# Nanobody mutations against a Mycolicibacter DUF3310 domain-containing protein

The starting design was a nanobody that sat with all three CDR loops against a mostly helical face of its target, a DUF3310 domain-containing protein from Mycolicibacter.

Target sequence: MSADMVNHPPHYGSHPSGIECIEITELCSFTLGNAIKYIWRAWDKGNLDEDLDKARWYLRRTAANGCASAPPFKAQQLLITAVTSDGNGRRAGLLSLIRIGRPLAASDLITDMIGNDR

Starting nanobody: QVQLVESGGGLVQAGDSLRLSCAASGRTGNIYLMGWFRQAPGKERERVASIITVVDFADYADSVKGRFTISRDNAKRTLYLQMNTLKPEDTAVYYCAAENTSLVMYWGQGTQVTVSS

In silico complex, binder last:
Amino acid sequence: MSADMVNHPPHYGSHPSGIECIEITELCSFTLGNAIKYIWRAWDKGNLDEDLDKARWYLRRTAANGCASAPPFKAQQLLITAVTSDGNGRRAGLLSLIRIGRPLAASDLITDMIGNDR
Amino acid sequence: QVQLVESGGGLVQAGDSLRLSCAASGRTGNIYLMGWFRQAPGKERERVASIITVVDFADYADSVKGRFTISRDNAKRTLYLQMNTLKPEDTAVYYCAAENTSLVMYWGQGTQVTVSS
């Protein structure tokens, strides 16, 4: 029916902002982009804890490897748009911490949500 | 376009509590992040606490976690910092800050907090 059904299969909802995850992650370092990806999709069907655990690993890796703490300015603009339209408070909180260059704080928030590393 | 005015600072003894207030005025409808920063003499300004206003999520520096609490009252457009169990190391000028959705930062003029031994 719509292009949305073809590009975003029914079991995966679009982000409320209309922004696609790749528009943000393609601007970011590999590790930060993967962290965003797993956070973006974590509340989609099935594997919340597993996806957040993966995101936490990439957040810690970003902090440890000397990668830029904050995303580039264009990615920050997209993230703010996503956060301000997101009804999912935990996702918005994690993405906001990433936007302001606090990947370890985002990692700690994940630990509060799903418990310690496995 | 946003004005921030801090109040509530002062001289206290170690172990005391203080509550700082930050009144916001102007175009505050697009403020998504607010926080408190502090600067001691001869040191760089450091973040103390922040709150992501759209989700009321608070984040703290390690040095104040468990002792300080950030909160806000939307009706009064006021940000608070409750500072308990104050230590001499908390002595600083405390600044209120806000960031809007266009990534513009606003700063207050600061309020002095002095904690004596």

Structures and binding effects here were computed, so they are plausible guesses rather than measurements. Numbering is sequential along each chain, and residues belong to the nanobody unless assigned to the target.

In CDR1, Tyr32 lay against target Ile80 and Arg99, hydrogen bonding to the latter. In CDR2, Ile52 covered target Ser96 and Leu97, Val55 met target Gly89, and Phe57 rested on target Leu97 and Leu109. Asp59 touched target Leu97 and formed a salt bridge with target Arg102, which also lay near the like-charged framework Arg47. In CDR3, Glu99 paired with target Arg99, and Leu103 contacted target Phe73 and Ile80. This design was the first baseline, the running best from which each candidate was made.

1. Mutating glycine 29 to serine and leucine 103 to isoleucine was predicted to be helpful, and both entered the baseline. Position 29 made no lasting contact in either form. Ile103 kept target Phe73 and Ile80 and added target Gln76 and Gln77. Its earlier branching may have fitted this helix better, although neither mutation was tested alone.

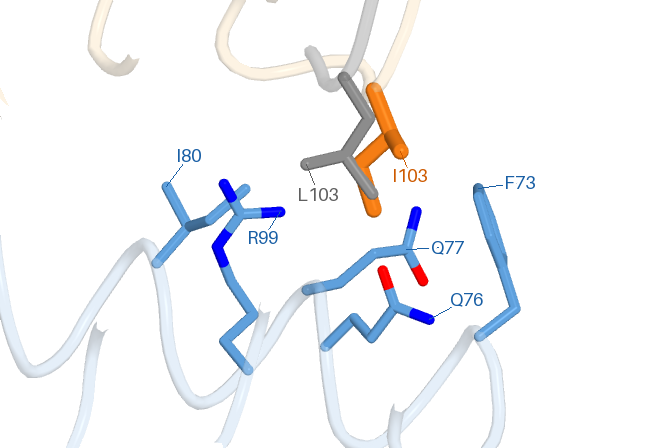
Leucine 103 to isoleucine, with the old side chain gray, the new one orange, and target Phe73, Gln76, Gln77, Ile80 and Arg99 blue. Only one of the repeated predictions is pictured each time, with dashes for its possible hydrogen bonds; some don't hold up in repeat predictions, and the text doesn't count them.

2. Isoleucine 52 to asparagine with aspartate 59 to glutamate was predicted to be very harmful. The nanobody could no longer be placed reliably. A polar amide probably suited target Leu97 poorly, and the longer acid may have shifted the salt bridge to target Arg102.

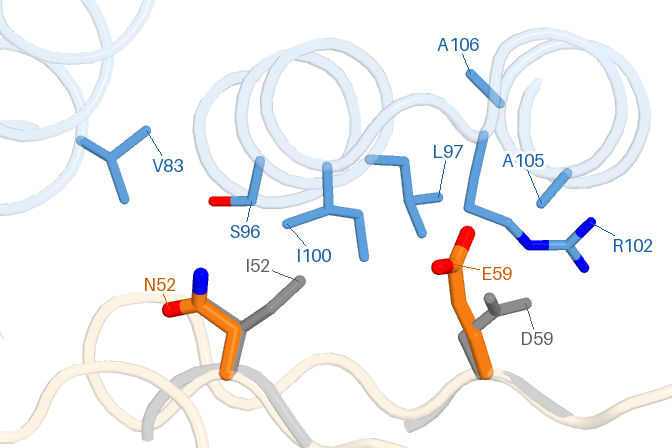
Isoleucine 52 to asparagine and aspartate 59 to glutamate, overlaid on the baseline pose near target Ser96, Leu97 and Arg102.

3. Changing asparagine 100 to serine and isoleucine 103 back to leucine was predicted to be strongly harmful. No dependable pose emerged. Losing isoleucine's wider contacts may have mattered, but leucine had been accommodated at the start and Asn100 only grazed target Ile80, so the contacts did not explain so large a drop.

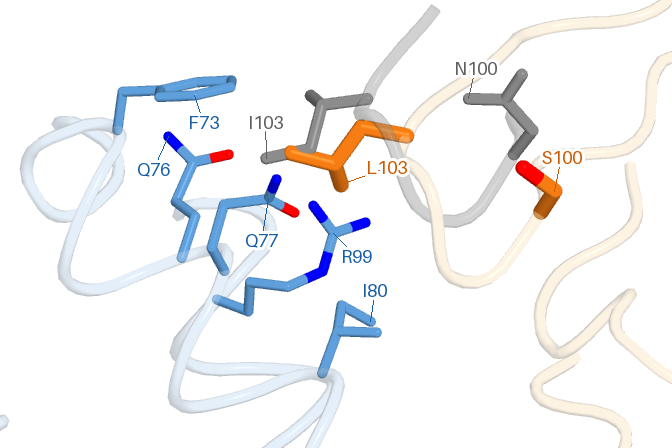
Asparagine 100 to serine and isoleucine 103 to leucine, with target Phe73, Gln76, Gln77 and Ile80.

4. Aspartate 56 to asparagine and phenylalanine 57 to isoleucine were together predicted to be helpful, and were carried forward. Ile57 kept target Leu97 and exchanged target Leu109 for Gly93, while Tyr32 gained contact with target Val83 and a hydrogen bond to target Ser96. A smaller hydrophobic side chain may have let the nanobody settle differently. Position 56 had no steady contact, though removing its charge could have contributed.

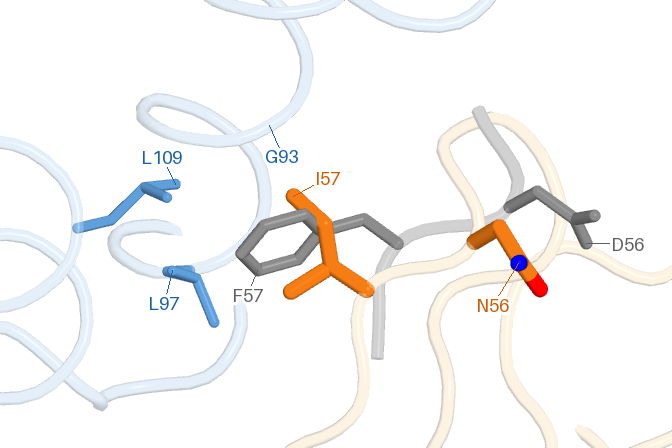
Aspartate 56 to asparagine and phenylalanine 57 to isoleucine, with target Gly93, Leu97 and Leu109.

5. The candidate combining tyrosine 32 to leucine and isoleucine 103 to histidine was predicted to be very harmful to binding. Its placement was uncertain. Tyr32 had spanned target Ile80, Val83, Thr84 and Arg99, and leucine lacked both its reach and the hydroxyl for bonding to target Ser96. Histidine also brought polarity to a largely hydrophobic contact. Either could have been responsible.

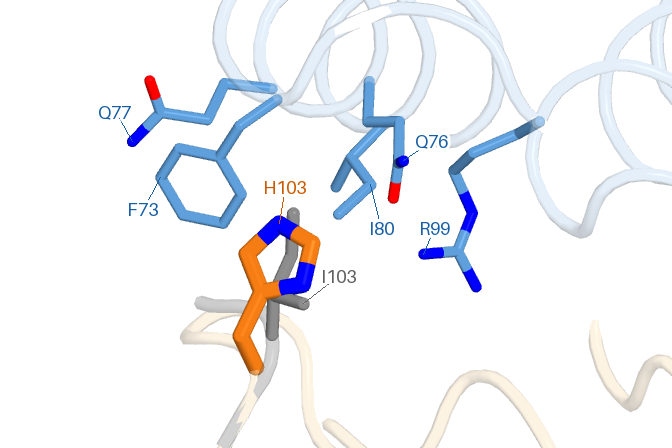
Isoleucine 103 to histidine, with target Phe73, Gln76, Gln77 and Ile80.

6. Leucine 33 to tyrosine, serine 50 to glycine and isoleucine 57 to threonine were predicted to be severely harmful as a set. No clear binding position remained. Leu33 and Ser50 had only brushed target Ile100. Tyrosine may have crowded that spot, glycine loosened the backbone, or threonine weakened the nonpolar contact with target Leu97.

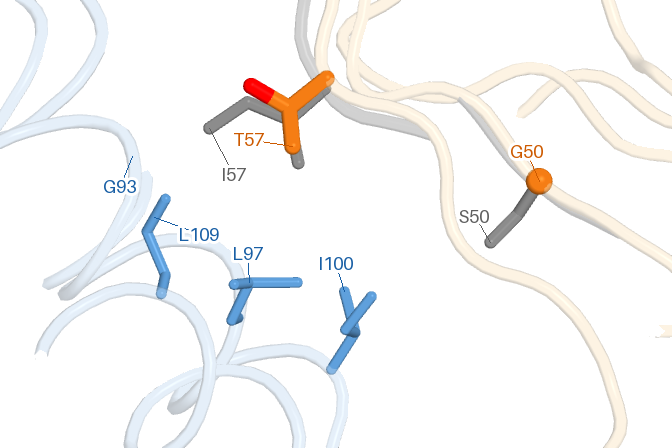
Serine 50 to glycine and isoleucine 57 to threonine, overlaid on the baseline pose near target Gly93, Leu97 and Ile100.

7. Mutating tyrosine 32 to isoleucine, aspartate 59 to glutamine and glutamate 99 to isoleucine was predicted to be highly harmful. This removed the acids paired with target Arg102 and Arg99 along with the broad aromatic contact, which together plausibly explained the lack of a credible pose.

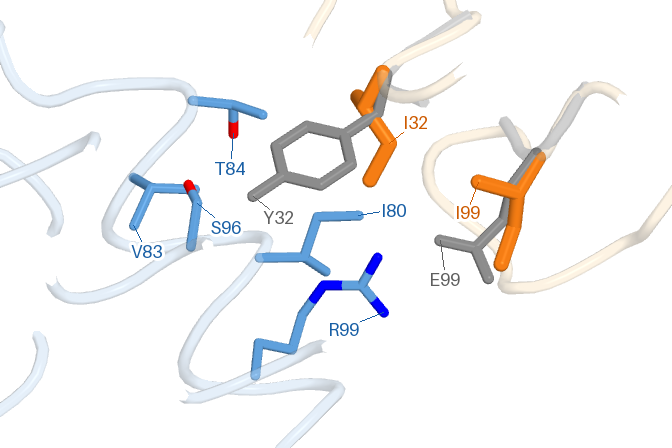
Tyrosine 32 and glutamate 99 each to isoleucine, overlaid on the baseline pose near target Ile80, Ser96 and Arg99.

8. Alanine 58 to threonine with asparagine 100 to threonine was predicted to be harmless, leaving binding about unchanged, and the baseline stayed. Neither threonine held a steady contact. The light touch of Asn100 on target Ile80 disappeared, as did the contact of Tyr32 with target Thr84, apparently at little cost.

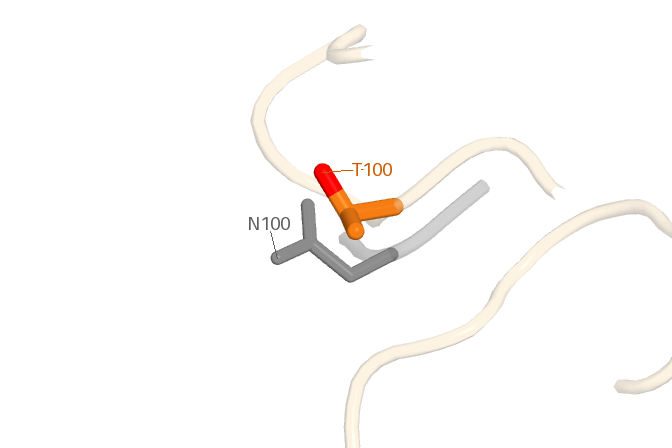
Asparagine 100 to threonine, with no target residue close enough to draw.

9. Asparagine 30 to serine plus isoleucine 103 to aspartate was predicted to be very harmful. The complex had no reliable arrangement. Since Asn30 had made no stable contact, the likelier cause was the carboxylate, which would be costly to bury against target Phe73 and Ile80.

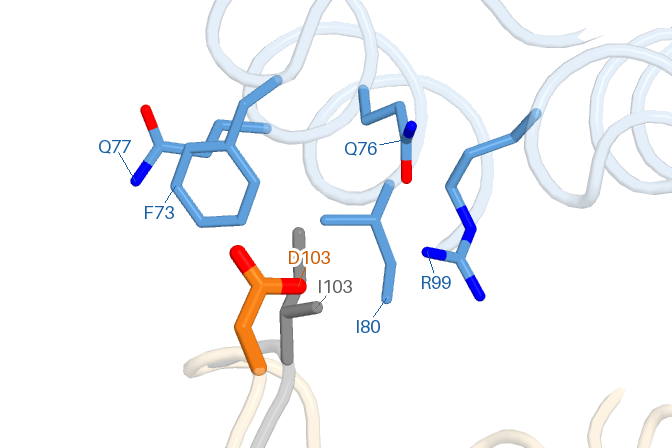
Isoleucine 103 to aspartate, overlaid on the baseline pose near target Phe73, Gln76, Gln77 and Ile80.

10. Together, tyrosine 32 to leucine, glutamate 99 to tryptophan and isoleucine 103 to valine were predicted to be strongly harmful. The pose became uncertain, perhaps because three contacts suffered at once: the hydroxyl for target Ser96 was gone, a bulky ring replaced the acid facing target Arg99, and valine offered less surface to target Phe73.

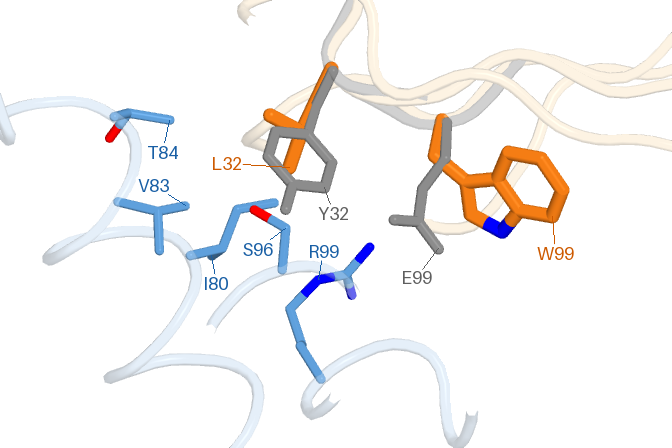
Tyrosine 32 to leucine and glutamate 99 to tryptophan, overlaid on the baseline pose near target Ile80, Ser96 and Arg99.

11. Changing asparagine 100 to histidine and threonine 101 to histidine was predicted to be severely harmful. Thr101 had rested on target Ile80, with Asn100 just reaching it. Two rings may have crowded that helix or reshaped CDR3, but there was no trustworthy pose to show which.

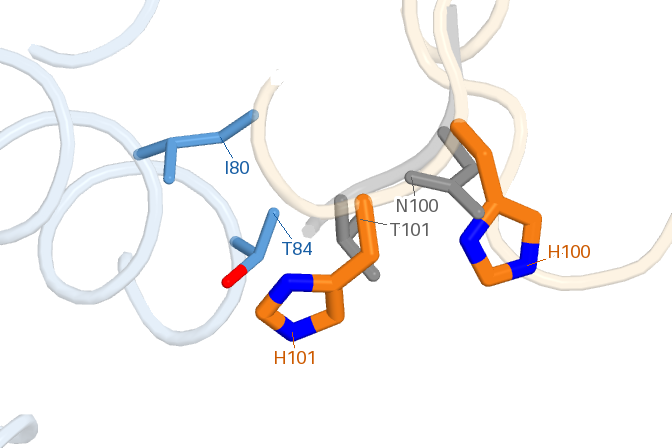
Asparagine 100 and threonine 101 each to histidine, overlaid on the baseline pose near target Ile80 and Thr84.

12. Leucine 33 to phenylalanine, valine 55 to leucine and isoleucine 57 to alanine were jointly predicted to be very harmful. The nanobody had no settled placement. Val55 had touched target Ala92 and Gly93, beside Ile57 on target Gly93 and Leu97. Alanine probably left target Leu97 less covered, and a ring at 33 may have been too large beside target Ile100.

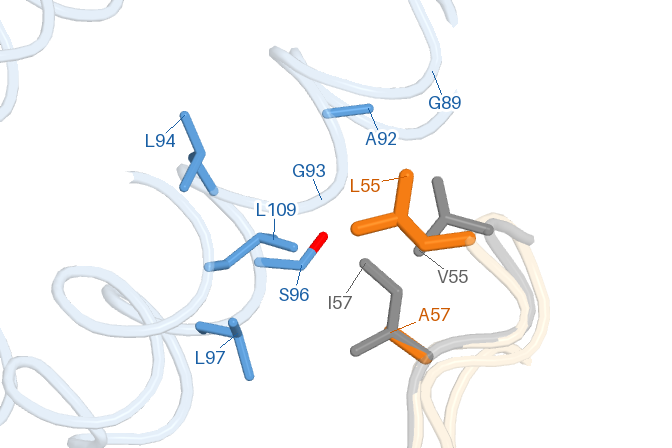
Valine 55 to leucine and isoleucine 57 to alanine, overlaid on the baseline pose near target Ala92, Gly93 and Leu97.

13. Asparagine 30 to serine, serine 50 to leucine and valine 55 to leucine were predicted to be helpful together, and joined the baseline. Ser30 made no steady contact, Leu50 still only skimmed target Ile100, and Leu55 kept target Ala92 but lost target Gly93. Elsewhere, Leu33 settled onto target Ile100 and Tyr32 stopped resting on target Arg99. Better hydrophobic cover of target Ile100 was a possible cause. The result also suggested that candidates 9 and 12 had suffered from mutations other than Ser30 and Leu55.

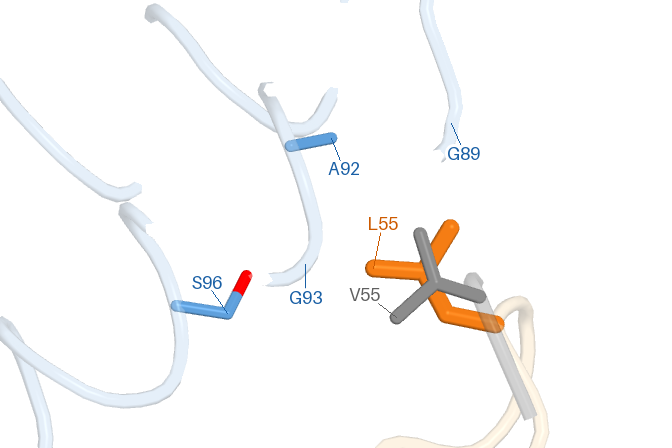
Valine 55 to leucine, with target Gly89, Ala92, Gly93 and Ser96.

14. Leucine 33 to tryptophan with isoleucine 52 to tyrosine was predicted to be highly harmful. No convincing pose was found. The aliphatic side chains had fitted against target Ser96, Leu97 and Ile100, where two large rings probably lacked room.

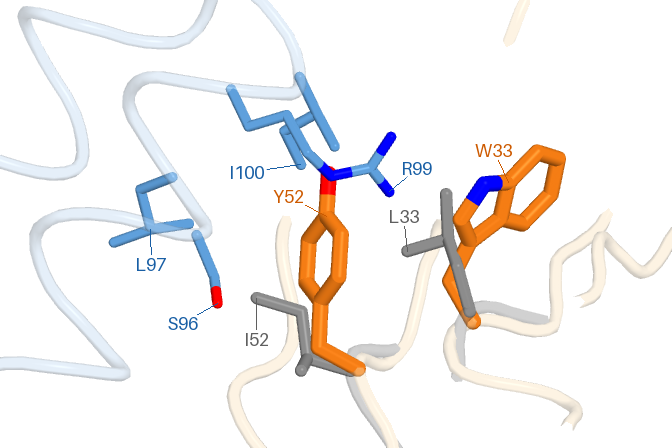
Leucine 33 to tryptophan and isoleucine 52 to tyrosine, overlaid on the baseline pose near target Ser96, Leu97 and Ile100.

15. Mutating isoleucine 52 to phenylalanine and isoleucine 57 to lysine was predicted to be very harmful. Phe52 retained target Ser96 and Leu97 and reached target Ile100, which Leu33 lost. Lys57 held no steady contact, and Asp59 no longer packed against target Arg102, although the like-charged Lys65 also left that arginine's vicinity. The ring may have displaced Leu33, while lysine likely suited the nonpolar patch poorly.

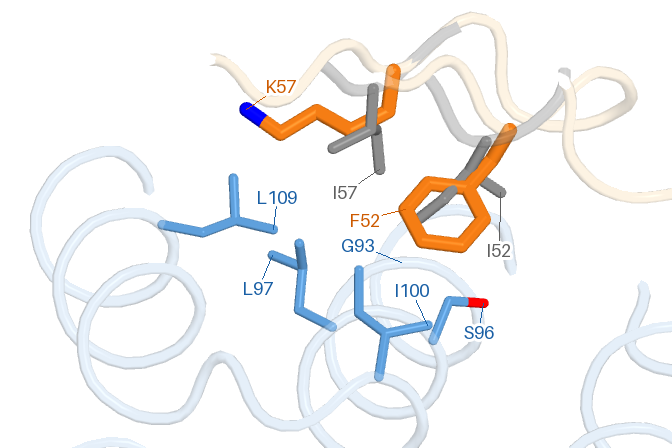
Isoleucine 52 to phenylalanine and isoleucine 57 to lysine, with target Gly93, Ser96, Leu97 and Ile100.

16. Leucine 55 to valine, isoleucine 103 to asparagine and methionine 105 to arginine were predicted to be strongly harmful in combination. Val55 regained target Gly93, and position 105 still had no lasting contact. Asn103 kept target Phe73 and hydrogen bonded to target Arg99, but gave up target Gln76, Gln77 and Ile80. Tyr32 traded target Val83 and Thr84 for target Arg99. The new hydrogen bond apparently could not repay the lost packing.

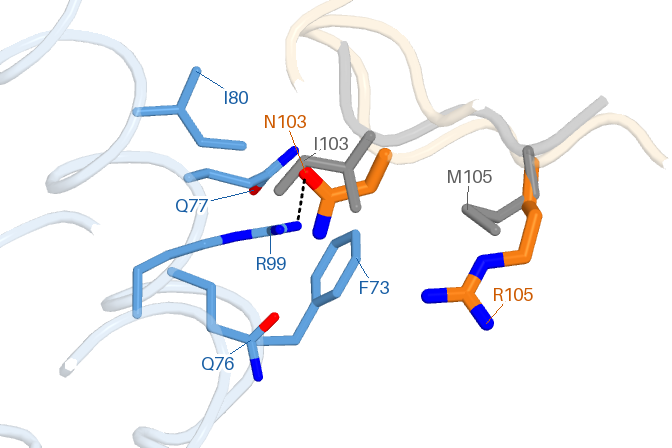
Isoleucine 103 to asparagine and methionine 105 to arginine, with target Phe73, Gln76, Gln77, Ile80 and Arg99.

The best design was candidate 13, which also carried the mutations of candidates 1 and 4. Its interface was modelled with confidence, and it was predicted to be far better than the start.

Final nanobody: QVQLVESGGGLVQAGDSLRLSCAASGRTSSIYLMGWFRQAPGKERERVALIITVLNIADYADSVKGRFTISRDNAKRTLYLQMNTLKPEDTAVYYCAAENTSIVMYWGQGTQVTVSS

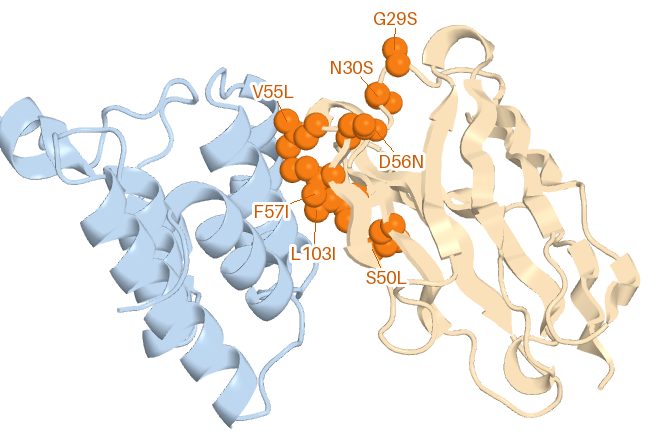
The final complex, with the target pale blue, the nanobody pale orange and side chains that differ from the start as orange spheres.

Overall, the predictions favored medium-sized aliphatic side chains on this target's helices: Ile103 against target Phe73, Gln76, Gln77 and Ile80, Ile52 and Ile57 around target Leu97, Leu33 on target Ile100, and Leu55 on target Ala92. The favored interface also kept Tyr32, with its ring on target Ile80, Val83 and Thr84 and its hydrogen bond to target Ser96, and the acids Asp59 and Glu99 opposite target Arg102 and Arg99. The predictions disfavored candidates with polar or charged residues at 52, 57 or 103, alanine at 57, aromatic rings at 33 or 52, paired histidines at 100 and 101, or replacements for Tyr32 or either acid. Because every candidate combined mutations, these preferences at single positions remained inferences.